# Side-chain replacements in a minibinder against PTS sugar transporter subunit IIB

The target is PTS sugar transporter subunit IIB from the Terrabacteria group.

Target sequence: MNILLACSSGMSTSLVVKKMQEAAAKRNLECKIWAVAQDKVEEEMKKADVLLIGPQMRFLKQKFETMAKEIGINMDIIKPMDYGRCDGNAILDAAIDLIKE

Starting binder sequence: GIEEELLTLNAARGVVAAAEEEGFWEDERDYRRALEVIEKLDSGDVTREQVRRDARLARRILRKFEARGKREYARAMRRLVRLLERKERELQ

Computed backbone of the complex, before any changes:
């Protein structure tokens, strides 16, 4: 399964991706998990099964939701405290739930 | 270290956004200013004067979280304040 995160910039979102990758590895779950900047999301989401966006990008939710509907995938905002705690397991669970809907 | 800084920035983003969901921010501009402090620091493109002003804002937010009994939010914001104060000392 392919899980895309949208980020603003900087190295802090890569830590979230790393924690999600560690959680997936512990479950022996085959996942591609990666993050791209806002301006790359439209192209990269064509390769994804689900889109998650950081809580700092909430005001863009409707834009990305429209794009996701056009290609037939689900999206949501990462829960603020899951993001803040860098909770890879919780974020991975949320992504999987969205894929299985 | 760099990982501790990344954790501090993520924690600050988390509590600023969580506070917004709870209706903590009386003015959306205050919410946006708080996010700007975090994102500017994460980008690394900051001046000493910017960092000093942002630290004053972050200390104000910290006091508001403390006054409202938001202990977890205050802990995350206190770490951000310390990071800003350290950056101010490091910049010329």
């Amino acid at each position: 399964m392919n899980i895309l995160l949208a980020c603003s910039s900087g190295m802090s979102t890569s830590l979230v991706v790393k924690k999600m990758q560690e959680a997936a590895a512990k479950r022996n779950l085959e996942c591609k998990i990666w993050a791209v900047a806002q301006d790359k999301v439209e192209e990269e989401m064509k390769k994804a099964d689900v889109l998650l966006i950081g809580p700092q990008m909430r005001f863009l939710k409707q834009k990305f939701e429209t794009m996701a509907k056009e290609i037939g995938i689900n999206m949501d905002i990462i829960k603020p405290m899951d993001y803040g705690r860098c909770d890879g397991n919780a974020i991975l669970d949320a992504a999987i739930d969205l894929i299985k809907e | 270290g760099i990982e501790e800084e990344l954790l501090t920035l993520n924690a600050a983003r988390g509590v600023v956004a969580a506070a917004e969901e709870e209706g903590f921010w009386e003015d959306e501009r205050d919410y946006r200013r708080a996010l700007e402090v975090i994102e500017k620091l994460d980008s690394g493109d900051v001046t000493r004067e910017q960092v000093r002003r942002d630290a004053r804002l972050a200390r104000r937010i910290l006091r508001k979280f403390e006054a409202r009994g938001k202990r977890e939010y205050a802990r995350a914001m206190r770490r951000l304040v310390r990071l800003l104060e350290r950056k101010e000392r490091e910049l010329q």

Every structure and binding outcome here comes from computation rather than experiment.

## N10L

Following N10L, the complex with the target is predicted to be more stable. In the binder's first helix, N10 hydrogen-bonds to target S12 and touches Y83. Leucine gives up the hydrogen bonds but keeps both neighbors and reaches target L15, V16 and C86. These surroundings are largely nonpolar, so covering them with leucine probably repays the lost bonds. This candidate becomes the parent sequence, on which the next replacement is made.

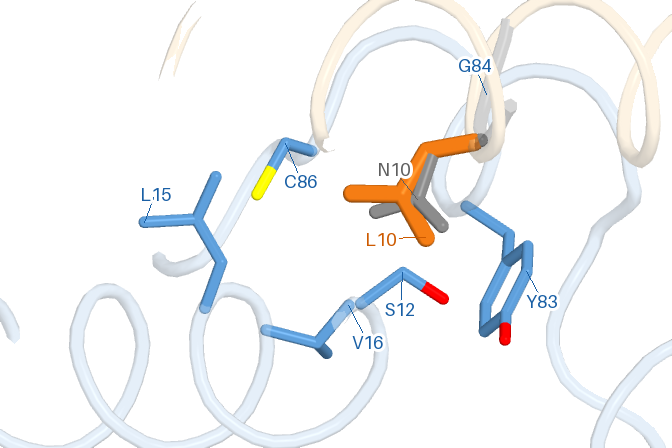
N10L beside target S12, L15, V16, Y83 and C86, with the old side chain gray, the new one orange and target residues blue. These views use one predicted model apiece and draw its polar contacts as dashes; only those that persist from model to model count as bonds in the text.

## E20D

The binder bearing E20D is predicted to perform like the parent sequence. The shorter acid, in helix 1, still forms a salt bridge with target R58. Binder E21 loses its own bridge to R58, while binder Y31 meets target F59. Either acid appears adequate, and E20 stays.

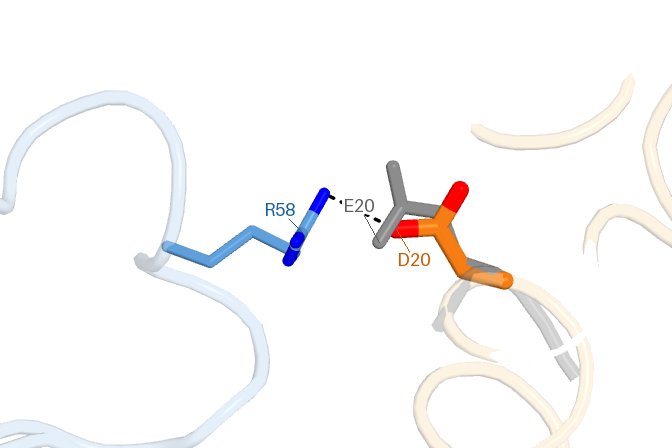
E20D with target R58.

## D42F

For D42F, the computed effect on binding is strongly unfavorable. From helix 2, D42 hydrogen-bonds to the backbone of target M11 and S12 and to the S12 side chain. With phenylalanine, the binder cannot be placed reliably on the target. A bulky ring unable to accept those bonds is a plausible cause, and D42 is kept.

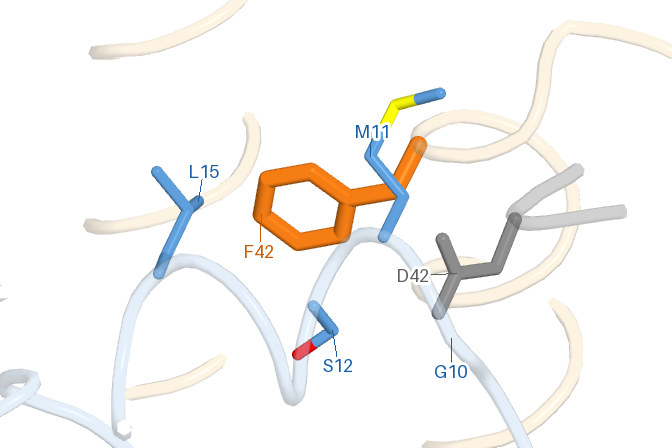
D42F near target G10, M11, S12 and L15.

## R13L

With R13L, the modelled complex gains stability. R13, in helix 1, hydrogen-bonds to target S12 and Y83 and lies against Q56 and Y83. Leucine stays against the latter pair and adds target P55. Binder L10 also gains contact with target G84, although binder E39 loses a hydrogen bond to target S8. A compact nonpolar group likely suits the proline and tyrosine rings better than a long, charged one. The parent sequence now carries N10L+R13L.

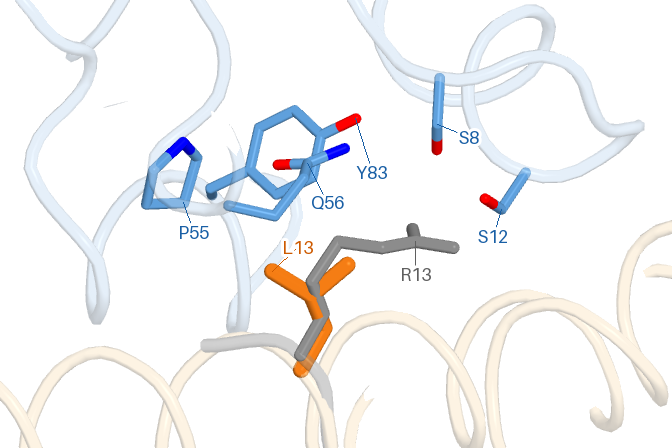
R13L among target S12, P55, Q56 and Y83.

## L10M

The L10M candidate is expected to underperform the parent sequence. Methionine retains target S12, Y83 and C86 but lets go of V16 and G84, and binder L7 loses target C86. Being nonpolar is apparently not enough: leucine's branched shape may fill this space better than a flexible, unbranched chain. L10 stays.

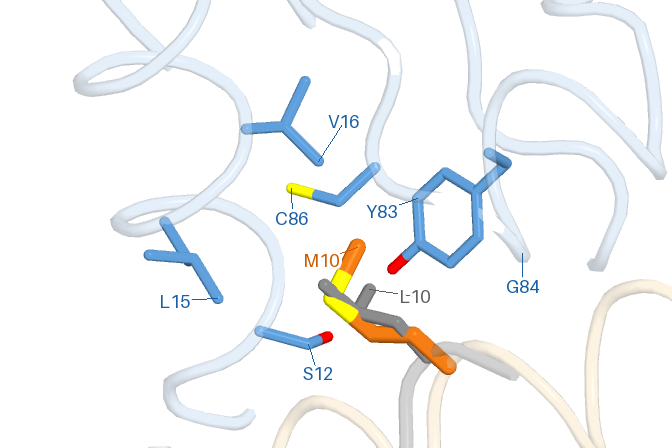
L10M with target S12, V16, Y83, G84 and C86.

## L10R

The prediction for L10R is strongly unfavorable to binding. Arginine touches the same target residues as leucine and adds a hydrogen bond to the S12 backbone, while binder E3 loses target L15. These contacts alone do not explain so large a drop. One likely cost is taking a charge out of water and placing it among nonpolar groups. The replacement is dropped.

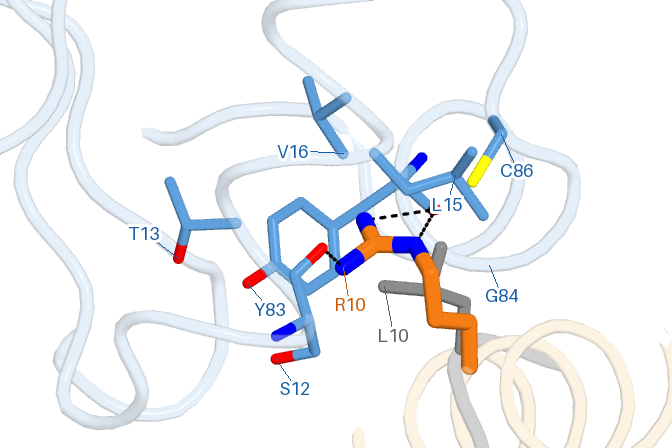
L10R with target S12, V16, Y83, G84 and C86.

## A18K

After A18K, the complex is predicted to be about equally stable. Lysine touches target M81 from helix 1, as alanine does. The salt bridge from binder E20 to target R58 disappears, as does binder E72's contact with M81, which suggests that neither is critical. The parent sequence keeps A18.

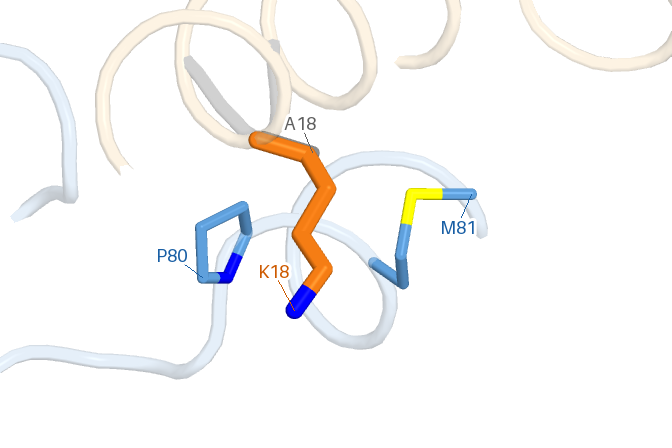
A18K next to target P80 and M81.

## L10W

The binder carrying L10W falls far behind the parent sequence in predicted binding. Tryptophan keeps target V16, Y83 and C86 but trades S12 and G84 for M11 and T13. Nearby, binder E3, L6 and L7 lose target L15, M11 and C86, respectively. New contacts form elsewhere, but the large ring seems to disturb how helix 1 sits. Leucine is retained.

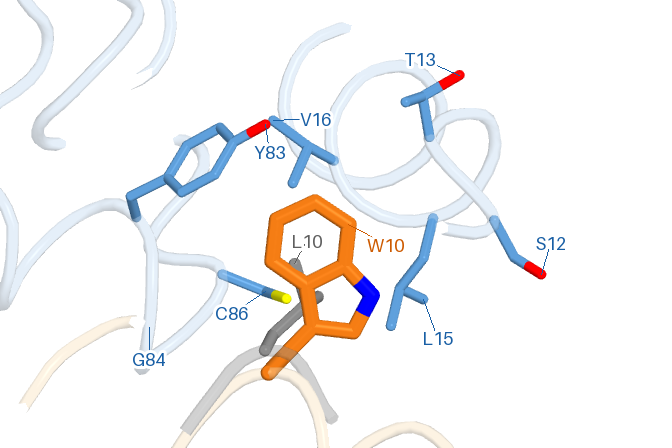
L10W with target S12, T13, V16, Y83 and C86.

## D42Y

D42Y has an unfavorable computed effect on binding. Tyrosine touches target G10 and M11 and hydrogen-bonds to the G10 backbone, but aspartate's bonds to M11 and S12 are gone. Binder E3, L6 and L7 also lose contacts. Both aromatic replacements thus fare worse, suggesting that this site favors a small hydrogen-bond acceptor. D42 stays.

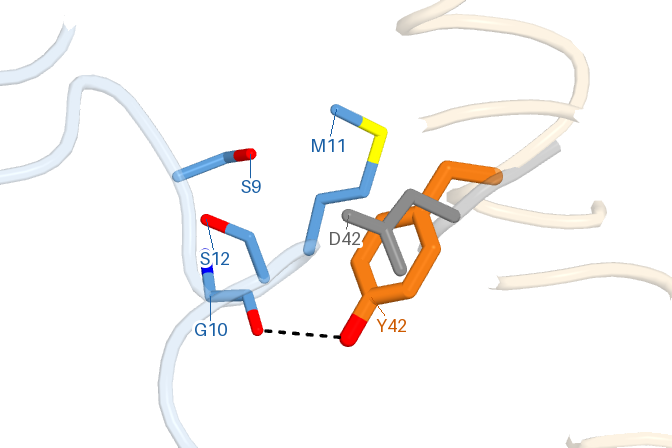
D42Y beside target G10, M11 and S12.

## L10E

Following L10E, the modelled complex is much less stable. Of leucine's target neighbors, glutamate keeps only S12 and Y83, and the backbone hydrogen bond between binder A11 and target G84 is lost. Since arginine also fares badly, the pocket appears to disfavor charge of either sign. The parent sequence is unchanged.

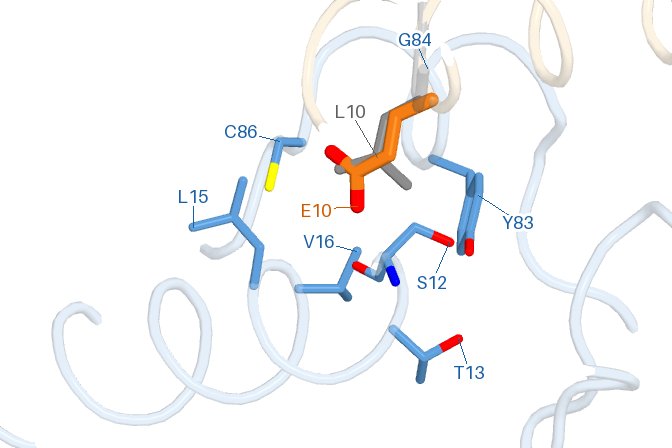
L10E with target S12, V16, Y83, G84 and C86.

## E72P

The E72P candidate is expected to bind about as well as the parent sequence. From helix 4, E72 touches target M81 and forms a salt bridge with R85, whereas proline has no consistent target partner. That bridge probably contributes little, as is common for ion pairs exposed to water. E72P is not carried forward.

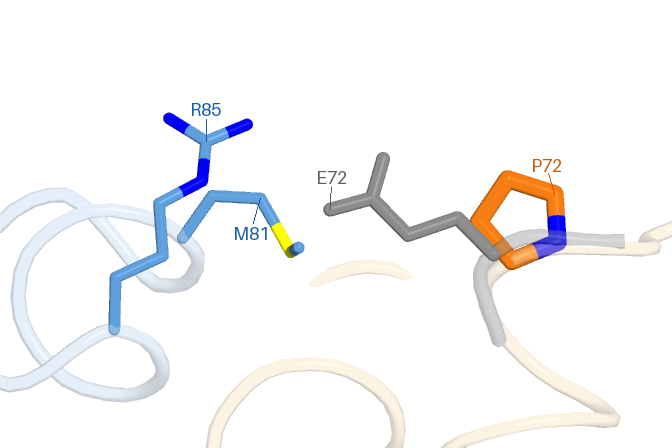
E72P near target M81 and R85.

## A17G

For A17G, the predicted effect on binding is unfavorable. The alanine in helix 1 rests against target P55 and P80, while glycine only grazes P80. Binder E28, Y31 and R32 gain contact with target F59, but binder L7 loses C86. The missing methyl group may leave a gap between the prolines, and glycine also tends to destabilize helices. A17 is kept.

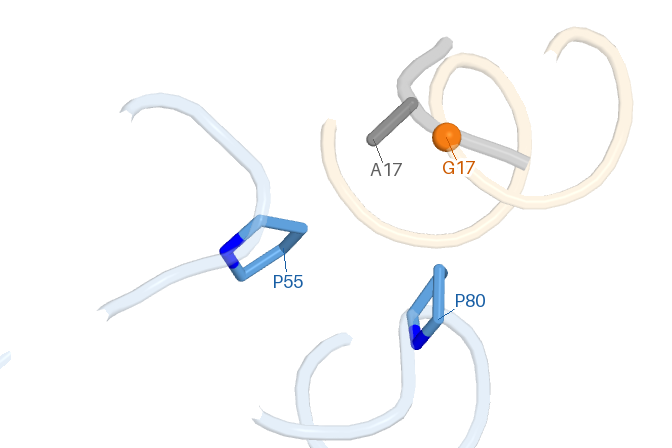
A17G with target P55 and P80.

## I2L

With I2L, the computed stability of the complex is essentially unchanged. Both isomers touch target M11 from the start of helix 1, so the position of the branch seems to matter little here. The parent sequence keeps I2.

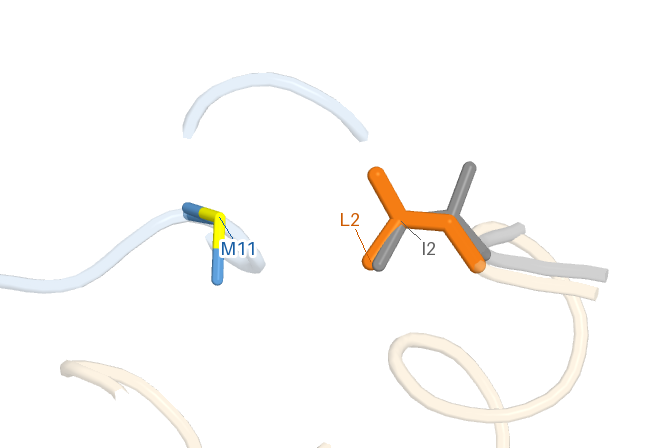
I2L beside target M11.

## G14N

The binder bearing G14N is predicted to do far worse than the parent sequence. G14, in helix 1, only brushes target P80, M81 and G84. Asparagine presses against P80 and G84 and hydrogen-bonds to the M81 backbone, but binder V15 and A18 lose M81, and binder L7 loses C86. The added side chain probably props the helix away from the target, so glycine stays.

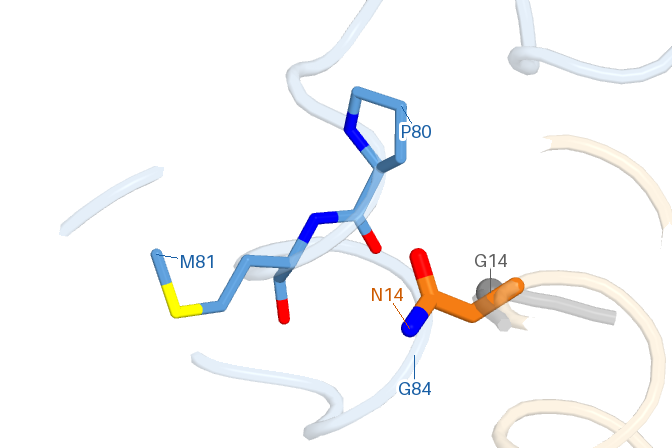
G14N against target P80, M81 and G84.

## V15A

V15A is neutral for predicted binding. Binder V15, in helix 1, leans on target M81, which alanine scarcely reaches. Binder A18 meanwhile picks up target P80. Valine's contact appears either minor or easily offset, and the replacement is not adopted.

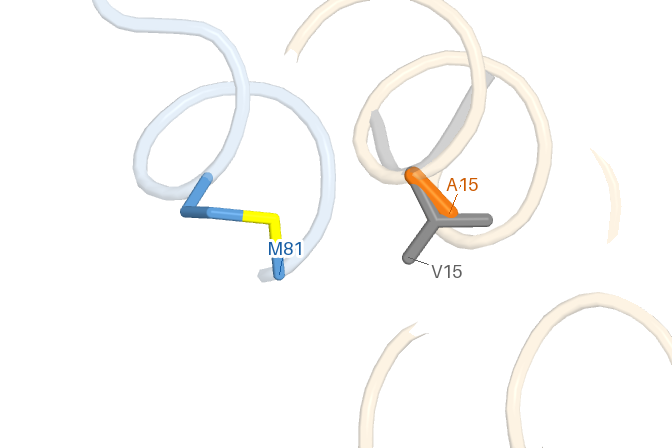
V15A next to target M81.

## G14E

After G14E, the complex is predicted to be far less stable. Where glycine lies lightly against target P80, M81 and G84, glutamate yields no dependable bound arrangement, so there are no new contacts to interpret. Together with G14N, this suggests there is too little room for such side chains. G14 is retained.

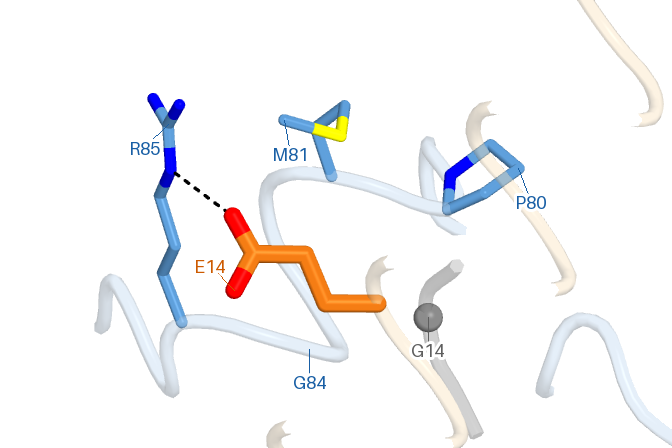
G14E near target P80, M81, G84 and R85.

## The final design: N10L+R13L

The best design carries N10L+R13L. It has a confidently modelled interface and is predicted to bind far better than the starting binder.

Final binder sequence: GIEEELLTLLAALGVVAAAEEEGFWEDERDYRRALEVIEKLDSGDVTREQVRRDARLARRILRKFEARGKREYARAMRRLVRLLERKERELQ

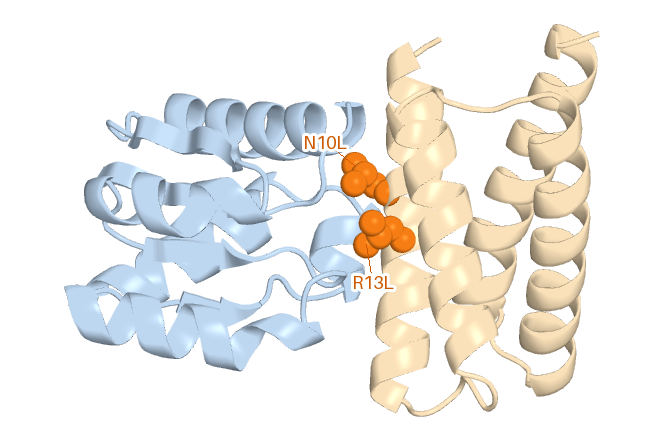
The final complex, with the target pale blue, the binder pale orange and the side chains that differ from the start as orange spheres.

## What this target wants from a binder

The predictions favor an interface carried by a closely fitting helix 1, with a polar anchor from helix 2. Leucine is preferred at binder position 10, among target S12, V16, Y83, G84 and C86, and at position 13, against target P55, Q56 and Y83. Both improve on hydrogen-bonding residues. Aspartate at binder position 42, however, appears worth keeping for its bonds to target M11 and S12.

Small residues seem to complete the fit: glycine at binder position 14, facing target P80, M81 and G84, and alanine at 17, against target P55 and P80. Binder positions 2, 15, 18, 20 and 72 each tolerate the one replacement tried, and the salt bridges to target R58 and R85 look secondary.

The predictions argue most strongly against charge or a large ring at binder position 10, asparagine or glutamate at 14, and phenylalanine at 42. Methionine at 10, glycine at 17 and tyrosine at 42 carry smaller but clear predicted costs.